# Reviewing a minibinder for a Burkholderiales universal stress protein

The surface covered by the binder was a largely hydrophobic strand near the C-terminus of a universal stress protein from Burkholderiales, flanked by helices and loops bearing charged side chains. The starting 92-residue minibinder paired its fourth strand with that strand and laid a helix on either side. All structures and outcomes here were computed rather than measured, with each swap judged from a model of the complex.

Target sequence: MYQRILVPIDGSAASEQGLNEAIRIAKAVHARLRLIHVVDELSFAFTVSAYRYQAGELLDLLRKDAEKLLLTALEKVKAADVEADTVLYENLDKTVKQRVLDESLSWKADLIVIGTHGRRGANRLLLGSSAEGIMRGATVPVLLVRAPEETS

Starting binder: QRRRRSREGTLVLINFDKKSNKAAILTFDFENGEEEREEVDKEEAEERLDELLEQYVMVLVAPIDWDDPEAVRKAARVLRLIIEYFRLRLRQ

Co-folded model of the target and the binder:
Amino acid sequence: MYQRILVPIDGSAASEQGLNEAIRIAKAVHARLRLIHVVDELSFAFTVSAYRYQAGELLDLLRKDAEKLLLTALEKVKAADVEADTVLYENLDKTVKQRVLDESLSWKADLIVIGTHGRRGANRLLLGSSAEGIMRGATVPVLLVRAPEETS
Amino acid sequence: QRRRRSREGTLVLINFDKKSNKAAILTFDFENGEEEREEVDKEEAEERLDELLEQYVMVLVAPIDWDDPEAVRKAARVLRLIIEYFRLRLRQ
């Protein structure tokens, strides 16, 4: 029976390092990946309200960027001969951590692989609030992967 | 002074006990064939997580409900697969 590895993708270098490690694991143990991205539309909704942007146009841009992000990641996984699919969440009703936890349960993930440092910076170790929430709420093991640094 | 373990040859596992304020930090050094186990409070384990990620690059975090044998078996199965992955990685 194949193992199921859930990999959150957010476009950061840390997220890409997590994906790289998930690919290596999946090749070694014959697992399949599900790549998940959750669009944070709440922060953009505040921007629309403050500056009177048209929300539909901003949501379309967010969706297009998210779709491109997942497609690029999926192409990388398939180029390594690893089975994978994607799921995109753009609903405002739940946080990033809740969507990842819900997906882990519904898809019956065996492992969640998370890259650390989000988009805050490559020179600082920082376990983001979403990663911490996923770790605390998960009912399956979580592998945390940090991008290597040459200076420390 | 403590000797530094291989970043890529070491698996660090933190088991968070679901019901108590306890966690265990386990270190598997596959290059030297050494294991270490340390029991700490959850807060200490969380404080050390950034340091461990800096030192070893990868940390496996597992929630453990010791009263639920199926949860224990699932976590053990994943641990065995990750251990096998580390062993295969080192042979190359």
């Amino acid at each position: 029976m194949y193992q199921r590895i859930l990999v959150p993708i957010d476009g950061s270098a840390a997220s890409e390092q997590g994906l790289n490690e998930a690919i290596r694991i999946a090749k070694a143990v014959h697992a399949r990946l599900r790549l998940i991205h959750v669009v944070d539309e709440l922060s953009f909704a505040f921007t629309v309200s403050a500056y009177r942007y048209q929300a539909g146009e901003l949501l379309d841009l967010l969706r297009k960027d998210a779709e491109k992000l997942l497609l690029t990641a999926l192409e990388k996984v398939k180029a390594a001969d690893v089975e994978a699919d994607t799921v995109l969440y753009e609903n405002l009703d739940k946080t990033v951590k809740q969507r990842v936890l819900d997906e882990s349960l519904s898809w019956k993930a065996d492992l969640i692989v998370i890259g650390t440092h989000g988009r805050r910076g490559a020179n600082r170790l920082l376990l983001g609030s979403s990663a911490e929430g996923i770790m605390r709420g998960a009912t399956v093991p979580v592998l945390l992967v940090r991008a290597p640094e040459e200076t420390s | 002074q403590r000797r530094r373990r291989s970043r890529e040859g070491t698996l660090v596992l933190i088991n968070f006990d679901k019901k108590s304020n306890k966690a265990a930090i386990l270190t598997f050094d596959f290059e030297n064939g050494e294991e270490e186990r340390e029991e700490v409070d959850k807060e200490e384990a969380e404080e050390r997580l950034d340091e461990l990620l800096e030192q070893y690059v990868m940390v496996l975090v597992a929630p453990i409900d010791w009263d639920d044998p199926e949860a224990v078996r699932k976590a053990a199965r994943v641990l065995r697969l990750i251990i096998e992955y580390f062993r295969l990685r080192l042979r190359q």

Each mutant was built from, and compared with, the incumbent, meaning the best design up to that point.

## M to L at position 58

Binder M58, in the pairing strand, lay against target E21, L143 and V145. The mutant underperformed the starting design in silico and was dropped. Leucine reached the same residues, so the contacts did not explain the loss, though its branched shape may have fitted less comfortably than flexible methionine.

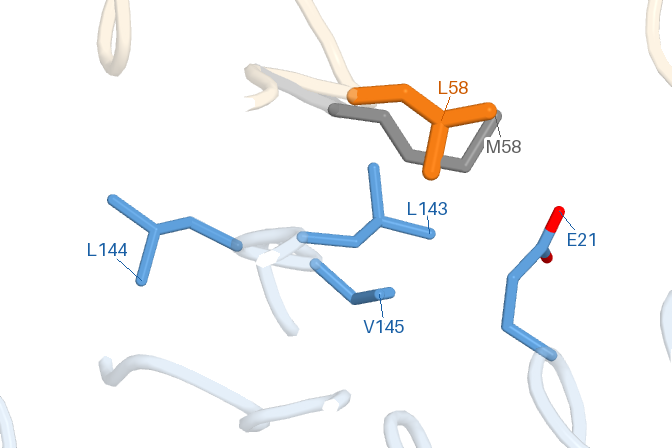
M to L at position 58 beside target E21, L143, L144 and V145, with the old side chain gray, the new one orange and target residues blue. The close-ups each come from a single predicted structure, whose polar contacts are dashed; the text goes by what most predictions agree on, which may be fewer bonds.

## A to L at position 75

Binder A75, in the second helix, had no steady target contact. This swap was predicted to destabilize the complex. Leucine only grazed target P141, while binder M58 lost target V145 and binder P63 lost target V140. The added bulk may have nudged the pairing strand out of place.

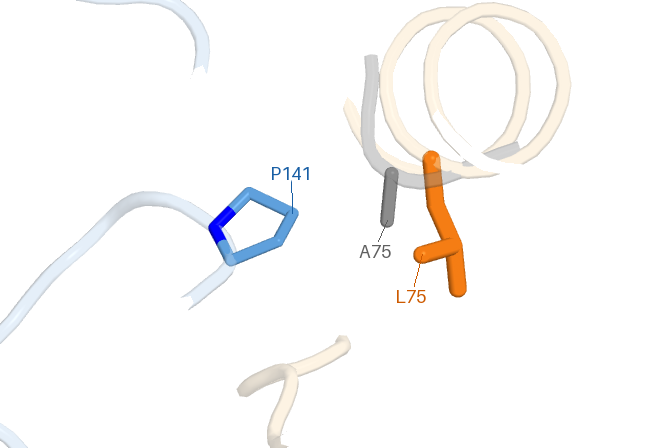
A to L at position 75, with target P141.

## F to Y at position 16

Binder F16, in the first strand, made no consistent contact with the target. The mutant outperformed the starting design in silico and became the incumbent. Tyrosine added a hydroxyl capable of hydrogen bonding, but it found no steady partner in this model, and binder V61 lost touch with target L144. The contacts left the gain unexplained.

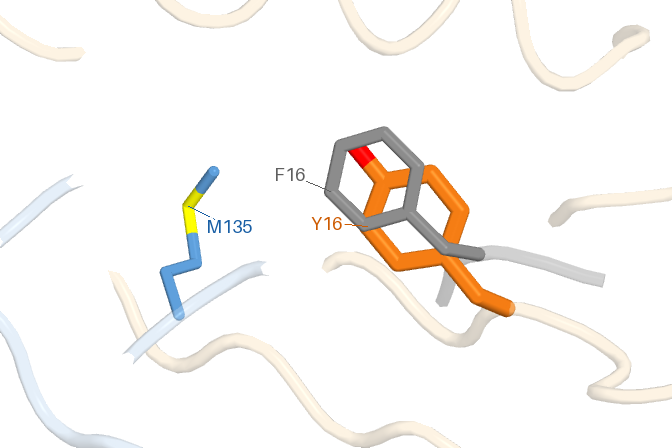
F to Y at position 16, with target M135.

## M to L at position 58 and V to T at position 78

In the incumbent, binder M58 touched target E21 and V145, and binder V78, in the second helix, rested against target D110. Together the swaps were predicted to stabilize the complex, and both were carried forward.

L58 retained only target V145. T78 stayed beside target D110 and added a hydrogen bond to target Q3, while binder E54 met target R119. Threonine is about the size of valine but has a hydroxyl, which plausibly suited these polar neighbors. It was the likelier contributor, given the earlier result for L58, but was never tested alone.

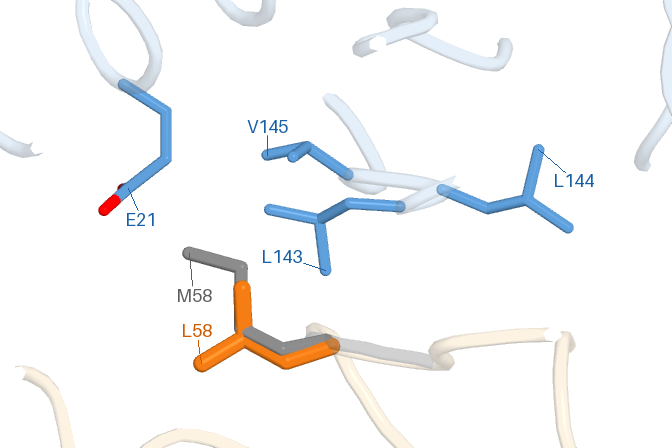
M to L at position 58, with target E21, L143, L144 and V145.

## I to M at position 82

Binder I82, in the second helix, nestled against target I25 and L111. The mutant underperformed the incumbent in silico by a wide margin. Methionine kept target I25 but traded L111 for L143. Binder T78 lost its hydrogen bond to target Q3, and binder L79 and F86 also lost contacts, suggesting that the longer chain disturbed the seating of the helix.

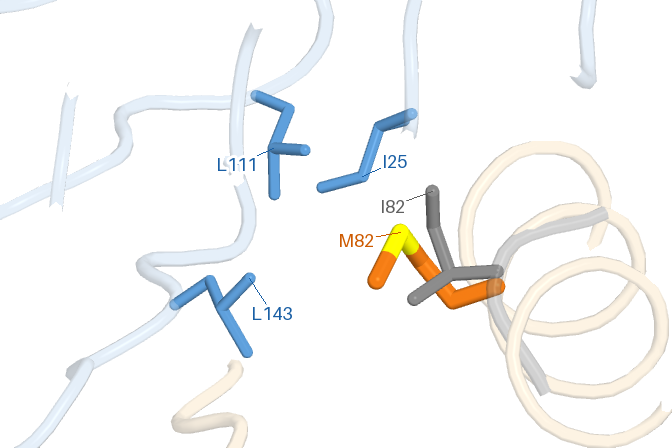
I to M at position 82, with target I25, L111 and L143.

## K to A at position 42

Binder K42, in the first helix, had no regular partner on the target. Its replacement was predicted to stabilize the complex, making this mutant the incumbent.

Alanine made no contact either, but binder Y16 and K18 now hydrogen-bonded to the backbones of target M135 and R136, respectively, and binder E46 leaned on target M135. The benefit was presumably indirect: alanine favors helices, and removing a positive charge may have eased the approach to target R136.

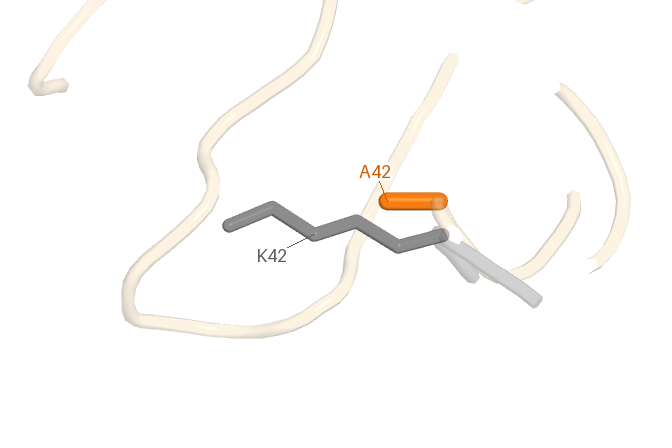
K to A at position 42, with no target residue close enough to be drawn.

## E to D at position 46

Binder E46, in the first helix, touched target M135 and formed a salt bridge with target R136. In silico, the mutant underperformed the incumbent. Aspartate preserved the salt bridge but no longer reached target M135, and the hydrogen bonds from binder Y16 and K18 disappeared. Glutamate's extra methylene seemed to matter as well as its charge.

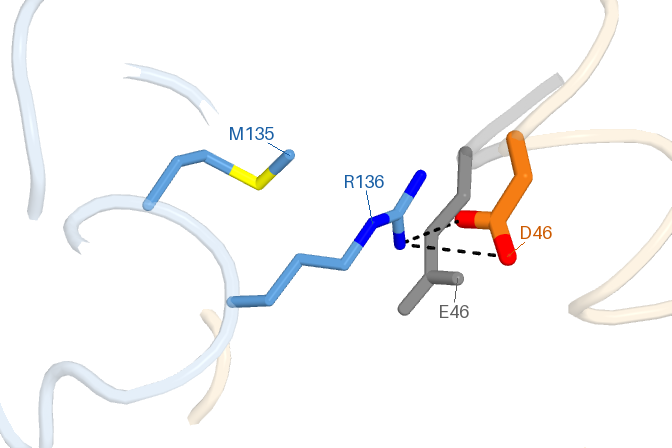
E to D at position 46, with target M135 and R136.

## E to D at position 54

Binder E54, late in the first helix, only brushed target R146. The mutant performed about as well as the incumbent in silico and was not adopted. Aspartate formed a salt bridge with target R119 and a hydrogen bond involving backbone with target R146. These may have added little because water competes for exposed polar groups.

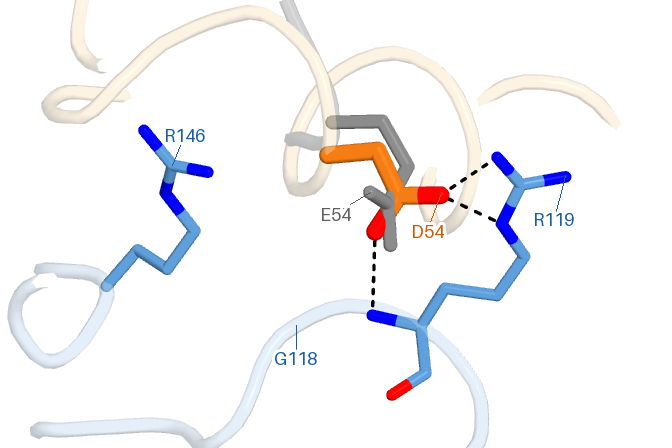
E to D at position 54, with target G118, R119 and R146.

## E to D at position 54 and I to V at position 83

Binder E54 made only its glancing contact with target R146, and binder I83, in the second helix, had no steady contact. Predicted stability was essentially unchanged, so the incumbent stayed. D54 touched target R119 without a salt bridge, and V83 remained off the interface, where losing a methyl group apparently cost little.

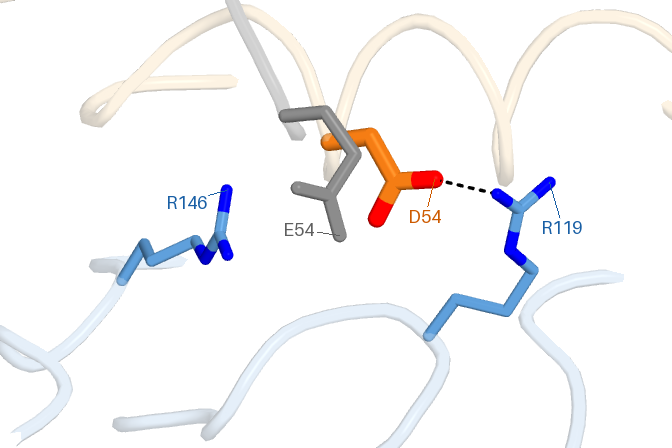
E to D at position 54, with target R119 and R146.

## L to I at position 49 and E to D at position 54

Binder L49, in the first helix, sat against target M135 and L144, while binder E54 skimmed target R146. The pair was predicted to destabilize the complex severely.

I49 kept target M135 but exchanged L144 for L127, and D54 formed a salt bridge with target R146. Binder Y16 and K18 lost their hydrogen bonds. Because D54 alone had been neutral, isoleucine was the likely cause, perhaps because branching next to the backbone changed how the helix settled.

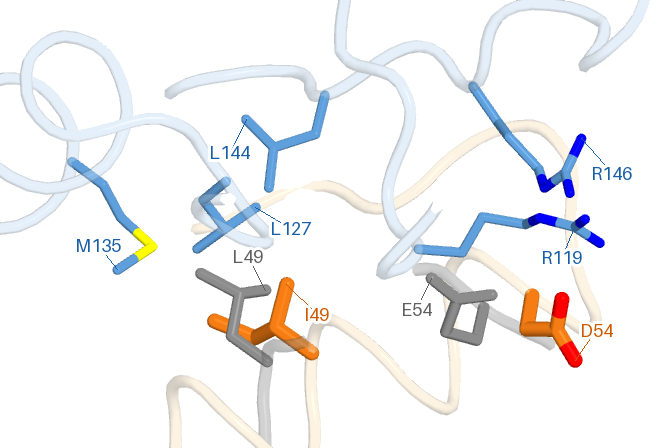
L to I at position 49 and E to D at position 54, with target R119, L127, M135, L144 and R146.

## P to V at position 63

Binder P63, at the end of the pairing strand, fitted against the target loop of A138, T139 and V140. The mutant underperformed badly in silico. Valine made only faint contact with target M135, R136 and A138, and the hydrogen bonds from binder Y16 and K18 were lost. Proline's rigid ring probably both matched the loop and held the strand end in position.

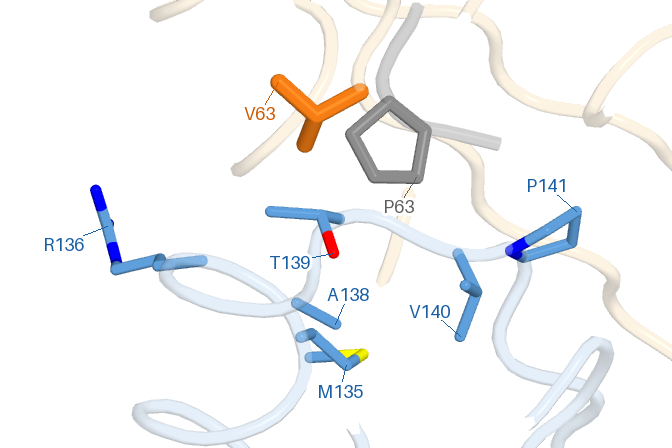
P to V at position 63, with target M135, R136, A138, T139, V140 and P141.

## L to E at position 26

Binder L26, in the second strand, lay outside the interface. The mutant was about level with the incumbent in silico and was not kept. Glutamate also stayed clear of the target, which may explain the tolerance. Binder Y16 and E46 both lost contact with target M135, suggesting that those interactions were not individually essential.

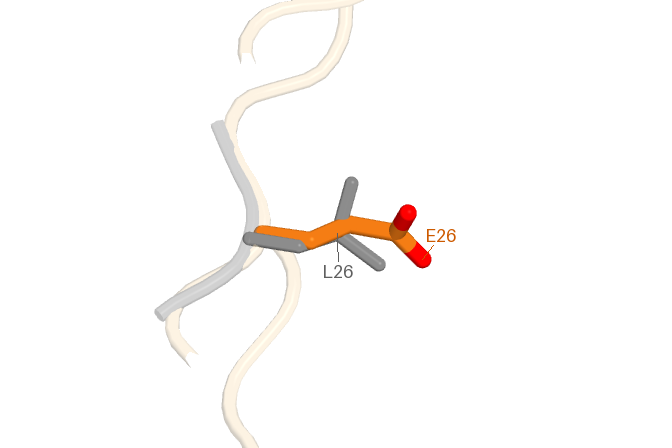
L to E at position 26, with no target residue close enough to be drawn.

## Y to L at position 16 and L to F at position 53

Binder Y16 hydrogen-bonded to the backbone of target M135. Binder L53, in the first helix, touched target L144 and shared a backbone-mediated hydrogen bond with target R146. The combination was predicted to destabilize the complex.

L16 had no steady contact, while F53 spread across target T116, L127, L144, V145 and R146 without the hydrogen bond. Losing the tyrosine, crowding by the new ring, or both could have been responsible.

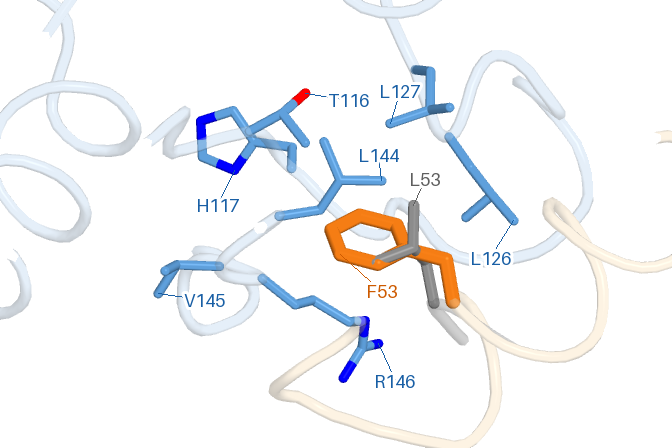
L to F at position 53, with target T116, H117, L126, L127, L144, V145 and R146.

## L to I at position 49 and D to G at position 50

Binder L49 contacted target M135 and L144, whereas its helix neighbor D50 had no steady partner. This mutant greatly underperformed the incumbent in silico. I49 again moved from target L144 to L127, G50 came marginally near target G118 and L125, and binder F86 lost target E21 and L143. Isoleucine's fit and glycine's tendency to loosen helices were both plausible causes, but could not be separated.

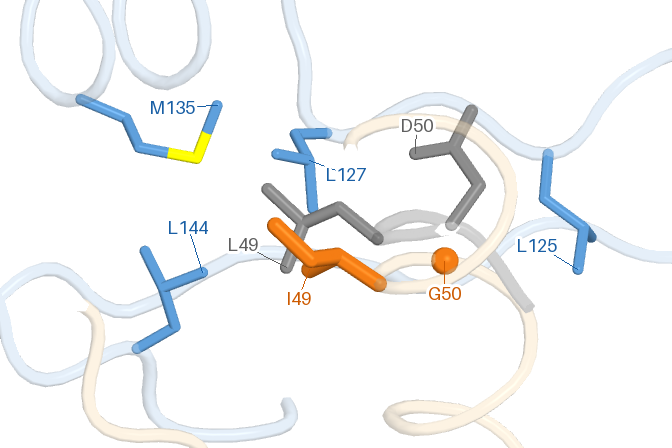
L to I at position 49 and D to G at position 50, with target L125, L127, M135 and L144.

## D to V at position 50

Binder D50 made no lasting contact with the target. The swap was predicted to destabilize the complex strongly. Valine made none either, but binder Y16, K18 and E46 lost interactions around target M135 and R136. Like glycine, valine is a poor helix former and lacks aspartate's charge, so an indirect effect on the first helix was possible.

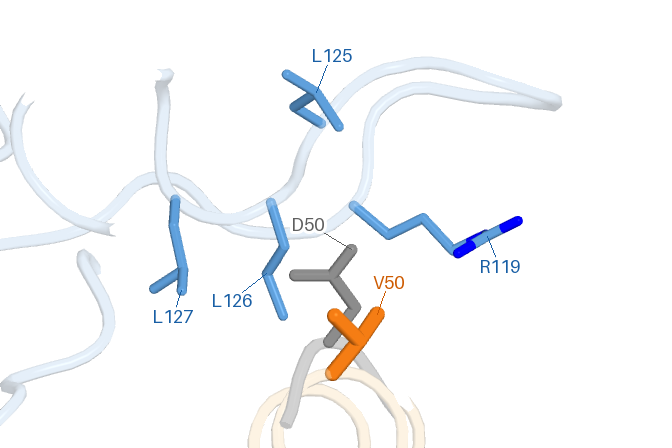
D to V at position 50, with target R119, L125, L126 and L127.

## K to R at position 74

Binder K74, in the second helix, lightly touched target A109 and D110. The mutant neither outperformed nor underperformed appreciably in silico, and the incumbent stood. Arginine formed a salt bridge with target D110 and hydrogen bonds to the backbones of target K108 and A109, while binder Y16 lost its hydrogen bond. These changes may have offset one another.

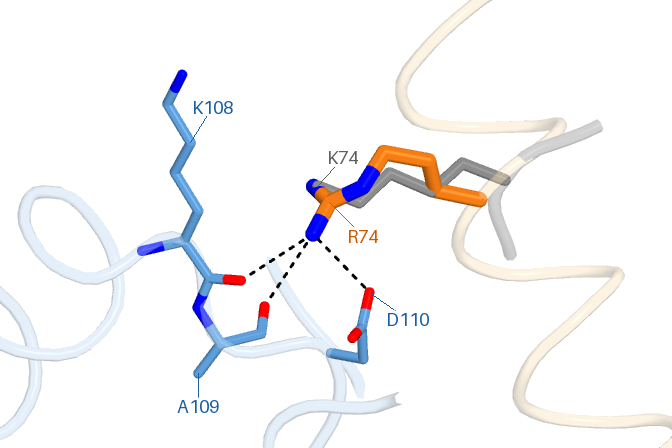
K to R at position 74, with target K108, A109 and D110.

## F to I at position 86

Binder F86, in the second helix, lay against target E21 and L143. The mutant underperformed the incumbent in silico. Isoleucine had no steady target contact, probably because it could not span the distance covered by the aromatic ring.

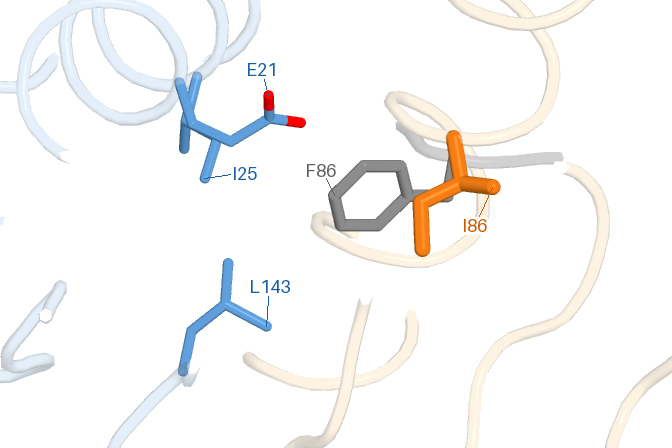
F to I at position 86, with target E21, I25 and L143.

## The final design

The best design carried F to Y at position 16, K to A at position 42, M to L at position 58 and V to T at position 78. It far outperformed the starting design in silico, and its interface was modelled with confidence.

Final binder: QRRRRSREGTLVLINYDKKSNKAAILTFDFENGEEEREEVDAEEAEERLDELLEQYVLVLVAPIDWDDPEAVRKAARTLRLIIEYFRLRLRQ

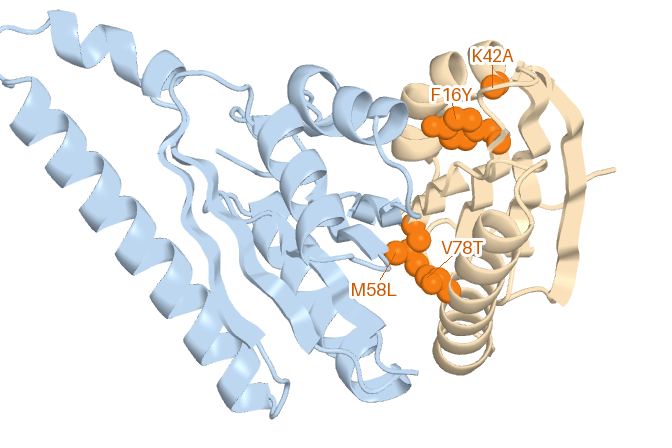
The whole final complex, with the target pale blue, the binder pale orange and side chains that differ from the start as orange spheres.

## What this target wants

The predictions favored designs that paired the backbones of binder V57, V59 and V61 with target R146, L144 and V142, with hydrophobic side chains along that strand and proline at binder position 63.

In the binder's first helix, they favored a small alanine at 42, a full-length glutamate at 46 for target M135 and R136, leucine at 49 and 53 over target L144, and aspartate at 50. Tyrosine at binder position 16 was preferred to phenylalanine, although its hydrogen bond came and went.

In the binder's second helix, they favored isoleucine at 82 against target L111 and an aromatic ring at 86 against target E21 and L143. Threonine at 78, bonded to target Q3, was favored in combination with leucine at 58. Binder Y85 and R89 engaged target E21 in both the starting and final models, but were never varied.

The predictions argued against bulk at binder position 75, methionine at 82, valine at 63, and β-branched residues at 49 or 50. Extra salt bridges from binder positions 54 and 74 brought no predicted gain, so preserving the hydrophobic fit appeared more valuable than adding charge pairs at the rim.